The binder covers a largely nonpolar patch on adenosine 5'-monophosphoramidase hnt1 from Schizosaccharomyces pombe, formed by a helix near the N-terminus, neighbouring strands and several loops, with a few charged side chains alongside. All structures and outcomes here are computed predictions, with no affinity measurements behind them.

Target sequence: MSCIFCKIVKGDIPCVKLAETALSLAFLDIAPTSKGHALVIPKEHAAKMHELSDESCADILPLVKKVTKAIGPENYNVLQNNGRIAHQFVDHVHFHIIPKPNEEYGLGVGWPSYPISPEEIKALGEEISSKIK

Starting minibinder, 86 residues: GRPMSPEQQEMMRRFFRQQGFNEEEVDRLMPLMMRVFQKAMAEVREGEMDPYDVVYELQWKVFGLKMKYGITKVDELLEAIREEFQ

Modelled complex:
């Protein structure tokens, strides 16, 4: 298996490191959408977030928070994508911190509306909640 | 090896523009990167690595070369890429 983010974790490919914990690594994106665009990744290799261990999952968001504070954006997005159609192009979990300083830079957002009735929403909610332990 | 798609080519061009290269300099870099990409794709087993993963890996490696050697000029980057990947 050849994973670019695993190589960065090992030090085989250099990065501009921001912070590191026993389980996670933070570094700058090299093709930033805005100034300060950073990545926080688990050292554990998993393609999708729900495949990560609970321990790795739990370590990530505190580090995202610390790095965000150091970057210091007024407005920003935290984005994590799972799957190619959801715009994940490296099969290793990564959290983007993307400052939104103005309309020109940062993440652009446009979502379609999904047609669903109140009755369908209620039924869906009951179905999903019944599966959560 | 599989050639770089038009979308992948634009991703790489955008990357070089962000690195501070003008259109003429990007035009000089792209033929080399397309050959490097095609060679890398020939070495990857089918289904083991998505073409976009290869593009990202090359971008990170090129960035690393620029950092390691303090490269700001297109001629220096072309030479470094040739040495690293050929």
């Amino acid at each position: 298996m050849s994973c670019i983010f695993c190589k960065i974790v090992k030090g085989d490919i250099p990065c501009v490191k921001l912070a590191e914990t026993a389980l996670s690594l933070a570094f700058l994106d090299i093709a930033p959408t805005s100034k300060g665009h950073a990545l926080v990744i688990p050292k554990e290799h998993a393609a999708k977030m729900h495949e990560l261990s609970d321990e790795s999952c739990a370590d990530i968001l505190p580090l995202v928070k610390k790095v965000t504070k150091a970057i210091g954006p007024e407005n920003y997005n935290v984005l994590q994508n799972n799957g190619r159609i959801a715009h994940q192009f490296v099969d290793h979990v990564h959290f983007h911190i993307i400052p939104k300083p103005n309309e020109e830079y940062g993440l652009g957002v446009g979502w379609p509306s999904y047609p669903i009735s109140p009755e369908e929403i209620k039924a869906l909610g009951e179905e999903i909640s019944s599966k959560i332990k | 090896g599989r050639p770089m798609s038009p979308e992948q080519q634009e991703m790489m061009r955008r990357f070089f523009r962000q690195q501070g290269f003008n259109e003429e300099e990007v035009d000089r870099l792209m033929p080399l990167m397309m050959r490097v990409f095609q060679k890398a794709m020939a070495e990857v087993r089918e289904g083991e690595m998505d073409p976009y993963d290869v593009v990202y890996e090359l971008q990170w490696k090129v960035f690393g070369l620029k950092m390691k050697y303090g490269i700001t000029k297109v001629d220096e980057l072309l030479e470094a890429i040739r040495e690293e990947f050929q």

Helix 3 of the binder supplies most of the starting interface. Its W60 lies against target I4, F5, I8, F27 and I30, its F63 and M67 meet target V16, and its Y52 and Y56 meet target F89. Binder D50 and D53 pair with target R84, and binder E57 with target K7. From helix 1, binder F15 and Q18 reach the target loop running from I30 to P32. All mutations are in the binder, each made on the best design so far.

## Mutant 1: F15Y/D50E

F15, in helix 1, rests against target I30, while the loop residue D50 forms a salt bridge with target R84. With both mutations, predicted binding is about the same, and the starting design stays.

Y15 keeps the I30 contact. E50 makes no steady contact, and binder D53 also loses its bridge to R84, but binder E48 and M49 pick up target S2. These gains and losses may offset each other.

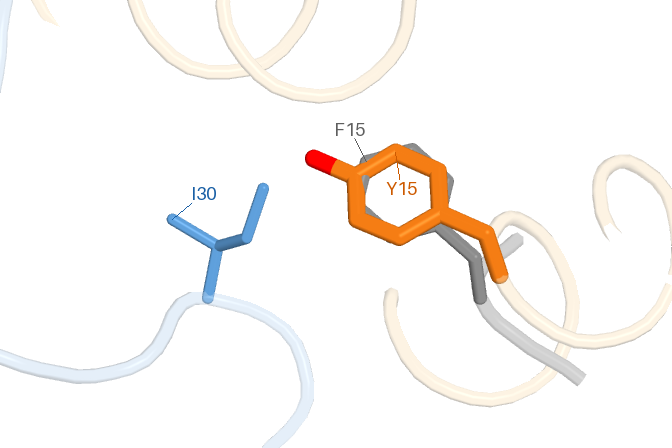
F15Y beside target I30, with the old side chain in gray, the new one in orange and the target in blue. Only one of the repeated predictions is pictured each time, with dashes for its possible hydrogen bonds; the discussion ignores those that don't recur across predictions.

## Mutant 2: F15Y/Y52R

Tyrosine again replaces F15 next to target I30, and arginine replaces Y52, a helix 3 residue touching target F89. Predicted binding shows no real change, so neither mutation is kept.

Y15 touches target I30 and A31. R52 forms a salt bridge with target D91 and a backbone hydrogen bond with target R84, but also brings its positive charge close to that arginine. This repulsion, and the loss of binder D50's bridge to R84, may cancel the benefit.

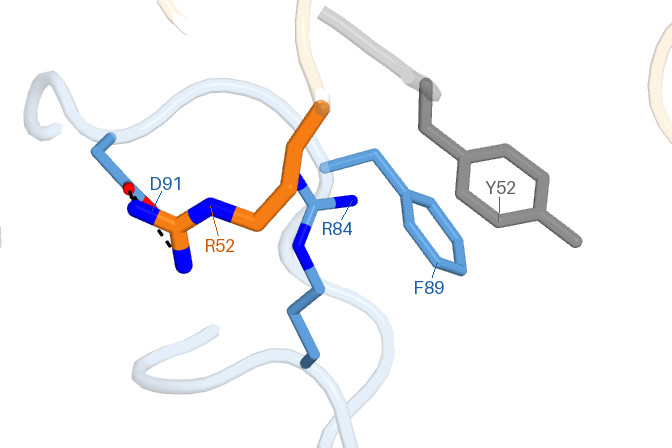
Y52R with target R84, F89 and D91.

## Mutant 3: F15W

The phenyl ring of F15, which contacts target I30, gives way to the larger indole of tryptophan. Predicted binding is stronger, and F15W is carried forward.

W15 covers target I30 and A31 and hydrogen-bonds to the I30 backbone. An indole can lie against nonpolar side chains while donating a hydrogen bond from its ring NH, which phenylalanine cannot do. That combination probably suits this loop.

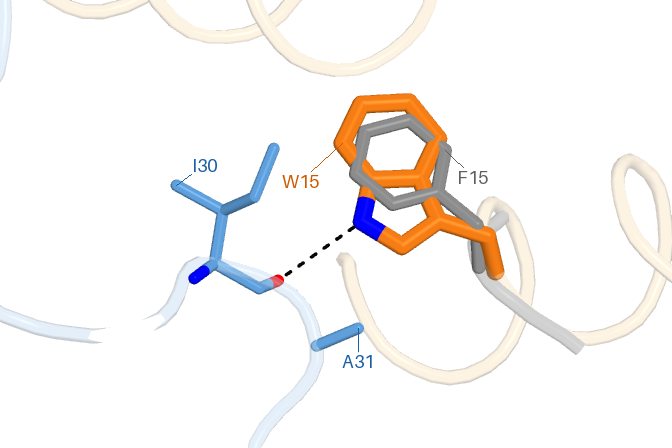
F15W with target I30 and A31.

## Mutant 4: W60Y

In the best design so far, W60 of helix 3 sits among target I4, F5, I8, C15, F27 and I30. Tyrosine here leaves predicted binding about level, and tryptophan is retained.

Y60 gives up target F5 and C15, adds I13 and holds the rest. The hydrophobic patch seems able to accommodate either aromatic ring.

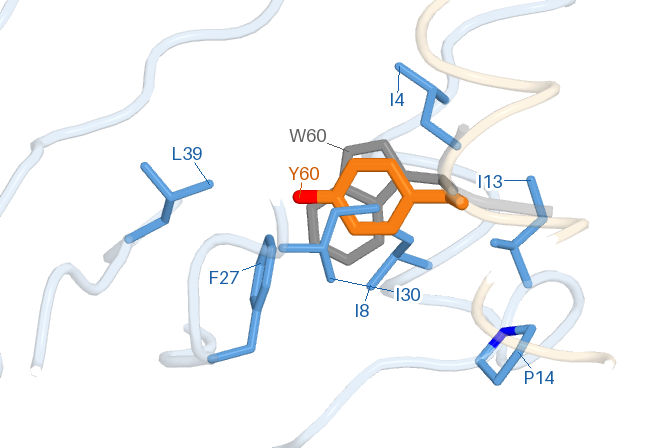
W60Y among target I4, I8, I13, P14, F27, I30 and L39.

## Mutant 5: Q18F

Q18, in helix 1, touches target A31 and hydrogen-bonds to the backbone of target P32. With phenylalanine in its place, predicted binding is weaker, and the mutation is dropped.

F18 leans on P32 but has no side-chain donor, and neighbouring binder Q19 loses its own hydrogen bond to the target I30 backbone. New contacts elsewhere, with target M1 and D29, apparently do not make up for leaving these backbone groups without their partners.

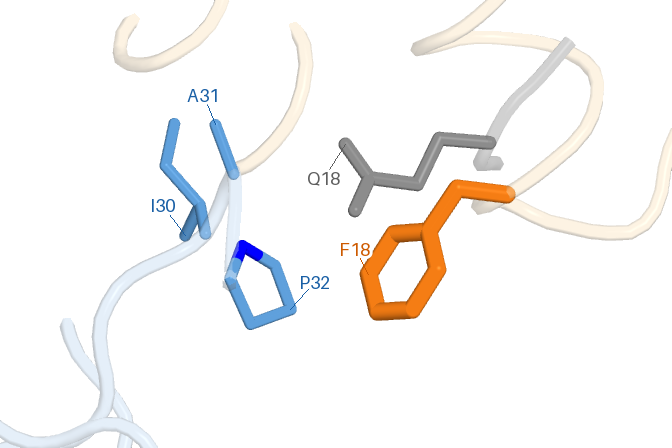
Q18F next to target I30, A31 and P32.

## Mutant 6: G64W

G64, in helix 3, only grazes target P14, and this mutation gives it the bulkiest side chain available. The result is weaker predicted binding, so glycine stays.

W64 contacts target P14, C15 and V16 and hydrogen-bonds to the P14 backbone. Elsewhere, binder Q19 loses its hydrogen bond to target I30, binder D53 its bridge to target R84, and binder W60 its contact with target F5. The large ring probably shifts the binder, gaining local contacts at the expense of the overall fit.

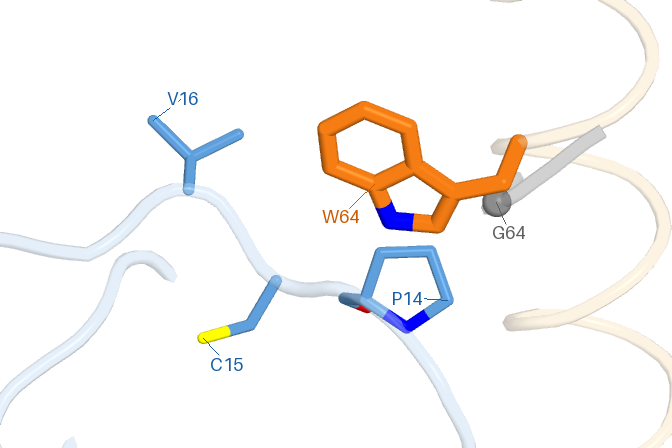
G64W against target P14, C15 and V16.

## Mutant 7: Y52F/D53E

Both positions lie in helix 3. Y52 has no steady target contact in the best design so far, while D53 bridges to target R84 and sits near the like-charged target D91. Together the mutations make predicted binding stronger, and both join F15W.

F52 just brushes target F89. E53 keeps the same charged neighbours and now also lies against target F89 and V90, while binder Y56 gains target I4 and F5. Glutamate's extra methylene may provide useful reach and nonpolar surface, but neither mutation is tested alone, so the credit belongs to the pair.

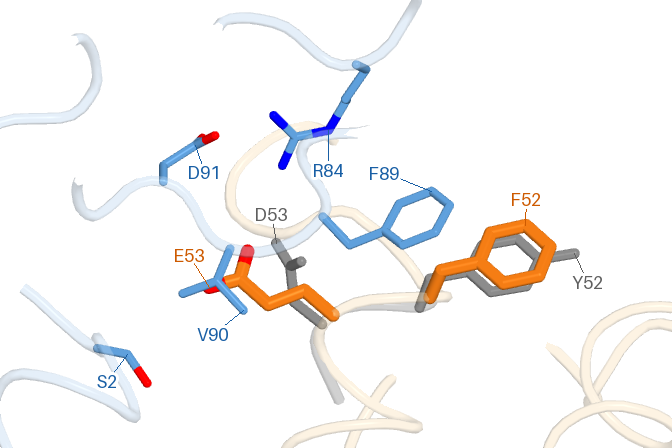
Y52F/D53E with target S2, R84, F89, V90 and D91.

## Mutant 8: D50N

Asparagine removes the charge from loop residue D50, a salt-bridge partner of target R84. Predicted binding is essentially unchanged, and D50 remains.

N50 still lies against R84 and hydrogen-bonds to both it and target D91. A neutral amide can apparently stand in for the acid, perhaps because it can engage target residues of either charge.

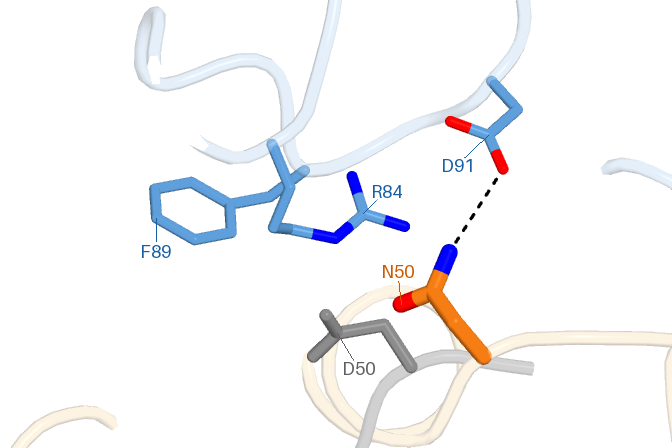
D50N near target R84, F89 and D91.

## Mutant 9: Y56I

At this stage Y56, in helix 3, touches target I4, F5 and V90 and hydrogen-bonds to target D29. Exchanging it for isoleucine gives stronger predicted binding, and the best design so far becomes F15W/Y52F/D53E/Y56I.

I56 settles against target F89 and V90, and binder W60 regains target F5, a contact lost in mutant 7. The gain comes despite the missing hydrogen bond. A compact, branched side chain likely fits this loop better and leaves room for the tryptophan one helical turn away.

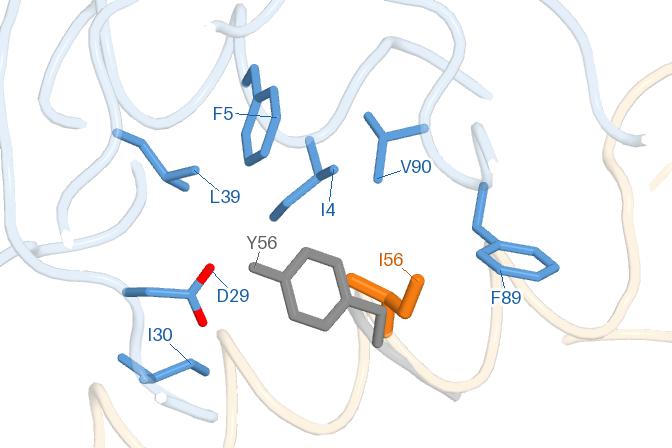
Y56I with target I4, F5, D29, I30, L39, F89 and V90.

## Mutant 10: E48F

The loop residue E48, in only glancing contact with target M1, becomes phenylalanine. This makes little difference to predicted binding and is not adopted.

F48 meets target S2, while binder F52 loses target F89 and binder M67 loses target V16. A small polar residue near the end of a chain probably offers an aromatic ring little to bury itself against.

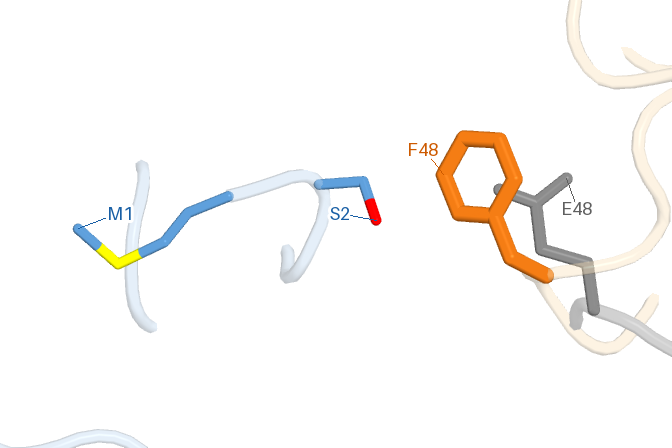
E48F beside target M1 and S2.

## Mutant 11: F63L/M67I

Further along helix 3, F63 spans target V16 and I30, and M67 touches target C15 and V16. With leucine and isoleucine in these places, predicted binding is far weaker, and both original residues stay.

L63 reaches only I30, and I67 scarcely meets V16. Helix 1 is affected too: binder W15 no longer rests on target I30, and binder Q19 loses its hydrogen bond there. Both replacements are hydrophobic, so the likely problem is reach and shape, though the loss cannot be assigned to either one.

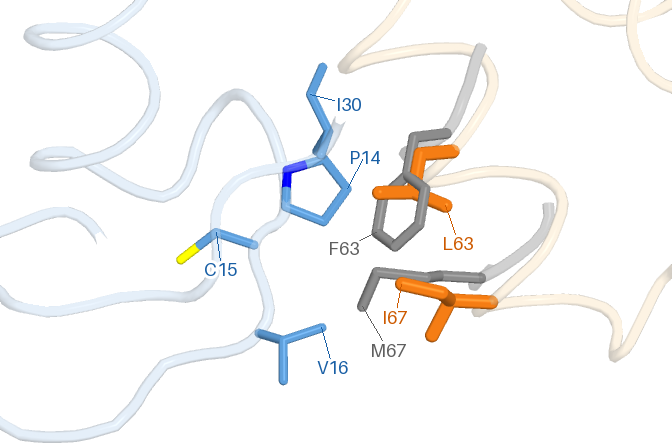
F63L/M67I with target P14, C15, V16 and I30.

## Mutant 12: W60Y/K61R

Tyrosine replaces W60 in the hydrophobic patch, and arginine replaces K61, which touches target I13 close to the positive target K7. Predicted binding holds about steady, and neither mutation is carried forward.

Y60 contacts target I8, I13, F27 and I30, without tryptophan's reach to I4, F5 and C15. R61 still touches I13. Each replacement preserves the general character of its position, which may be enough here.

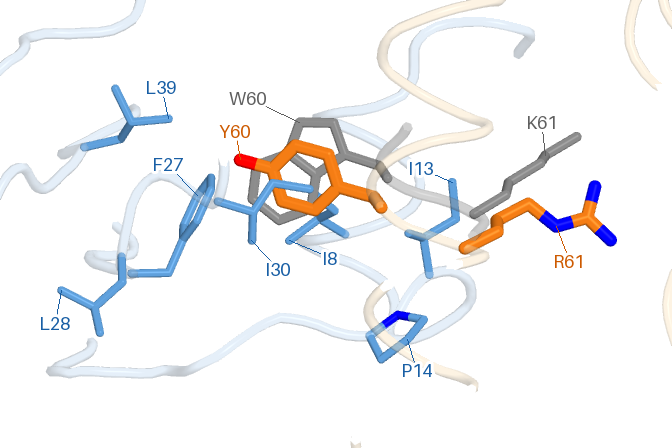
W60Y/K61R among target I8, I13, P14, F27, L28, I30 and L39.

## Mutant 13: W60Y/L78A

The same change to W60 in the patch comes with alanine at L78, a helix 4 residue with no steady target contact. The mutant is comparable in predicted binding to the best design so far, which stands.

Y60 touches target I4, I8, I13, F27 and I30, and A78 remains out of contact. Position 78 seems to matter little to the interface, although this does not establish how alanine affects the binder's own stability.

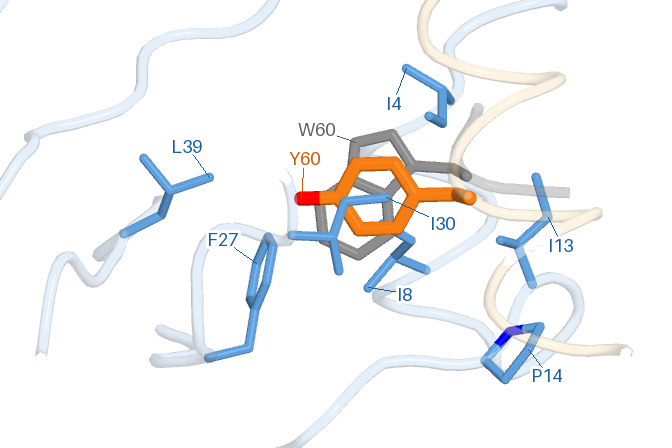
W60Y with target I4, I8, I13, P14, F27, I30 and L39.

## Mutant 14: R45E/W60Y

This mutant reverses the charge of R45, a loop residue lacking any lasting target contact, and puts tyrosine where W60 meets the patch. No clear shift in predicted binding follows, and the pair is set aside.

E45 finds no target partner either, which probably explains why the reversal is tolerated. Y60 holds target I4, I8, F27 and I30.

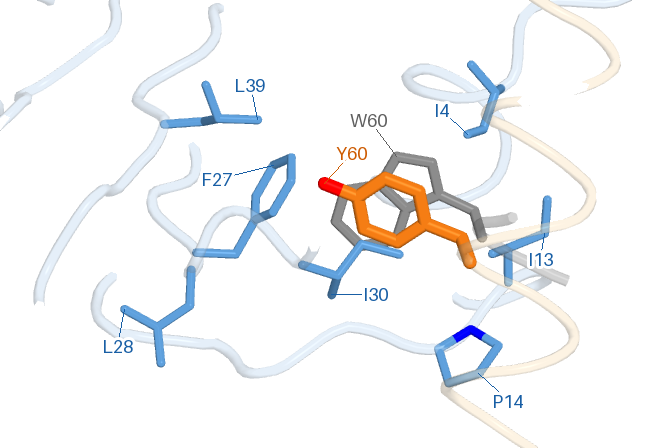
W60Y alongside target I4, I13, P14, F27, L28, I30 and L39.

## Mutant 15: E57M

E57, in helix 3, lies against target I4 and forms a salt bridge with target K7. With uncharged methionine, predicted binding is much the same, so glutamate is kept.

M57 preserves the I4 contact without the bridge, and binder E48 and M49 gain target S2. The bridge may contribute little, as is common for ion pairs exposed to water, or the new contacts may compensate.

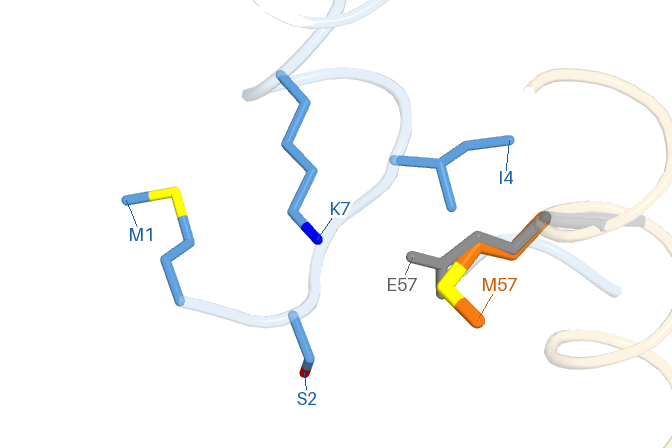
E57M near target M1, S2, I4 and K7.

## Mutant 16: W60Y

W60Y now appears alone on the design carrying I56, where W60 touches target I4, F5, I8, C15, F27 and I30. Predicted binding is neither clearly stronger nor weaker, and W60 stays.

As in mutant 4, Y60 trades target F5 and C15 for I13. Every tyrosine variant at this position retains target I8, F27 and I30, suggesting that either ring covers the core of the patch adequately.

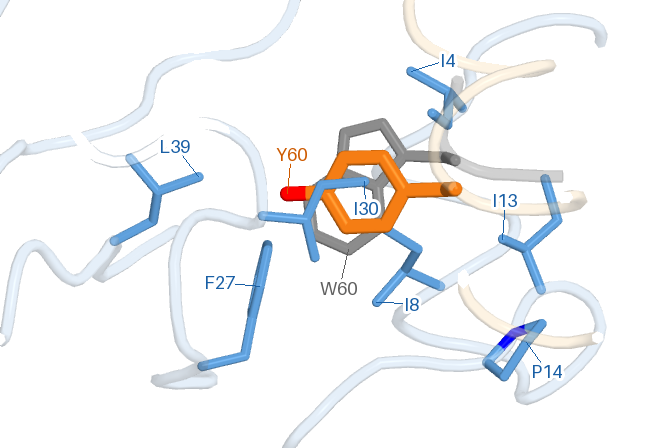
W60Y surrounded by target I4, I8, I13, P14, F27, I30 and L39.

## The best design and what the target favors

The best design overall is mutant 9, carrying F15W/Y52F/D53E/Y56I. Its predicted binding is far stronger than that of the starting design, and its interface is modelled with confidence.

Final sequence: GRPMSPEQQEMMRRWFRQQGFNEEEVDRLMPLMMRVFQKAMAEVREGEMDPFEVVIELQWKVFGLKMKYGITKVDELLEAIREEFQ

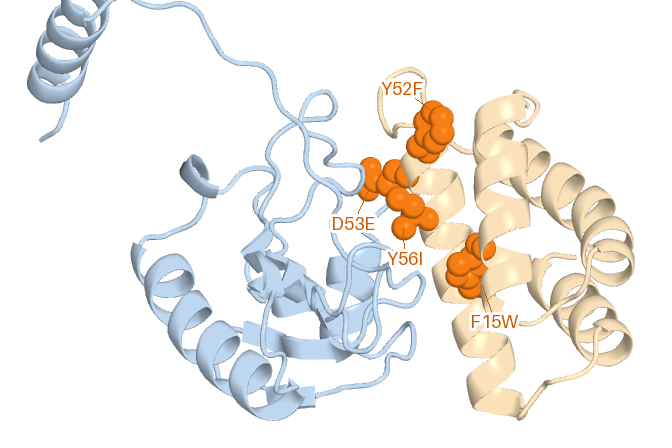
The whole final complex, with the target in pale blue, the binder in pale orange and the side chains that differ from the start as orange spheres.

The predictions favor a hydrophobic face on binder helix 3, with each side chain sized to its site. Position 60 takes an aromatic ring, tryptophan or tyrosine, over target I8, F27 and I30. At 56, isoleucine does better than tyrosine and meets target F89 and V90, with the F52/E53 pair favored beside it. Binder F63 and M67 together supply the reach to cover target C15, V16 and I30.

On helix 1, the predictions favor side chains that hydrogen-bond to the target backbone: binder W15 and Q19 at target I30, and binder Q18 at target P32. Individual salt bridges look less important, since binder position 50 accepts aspartate or asparagine, and 57 accepts glutamate or methionine. The mutants involving binder positions 45, 48, 61 and 78 bring no predicted gain.

The changes to avoid, on these predictions, are replacing the amide at binder position 18 with a nonpolar ring, crowding position 64 with a side chain as large as tryptophan, and shortening 63 and 67 together.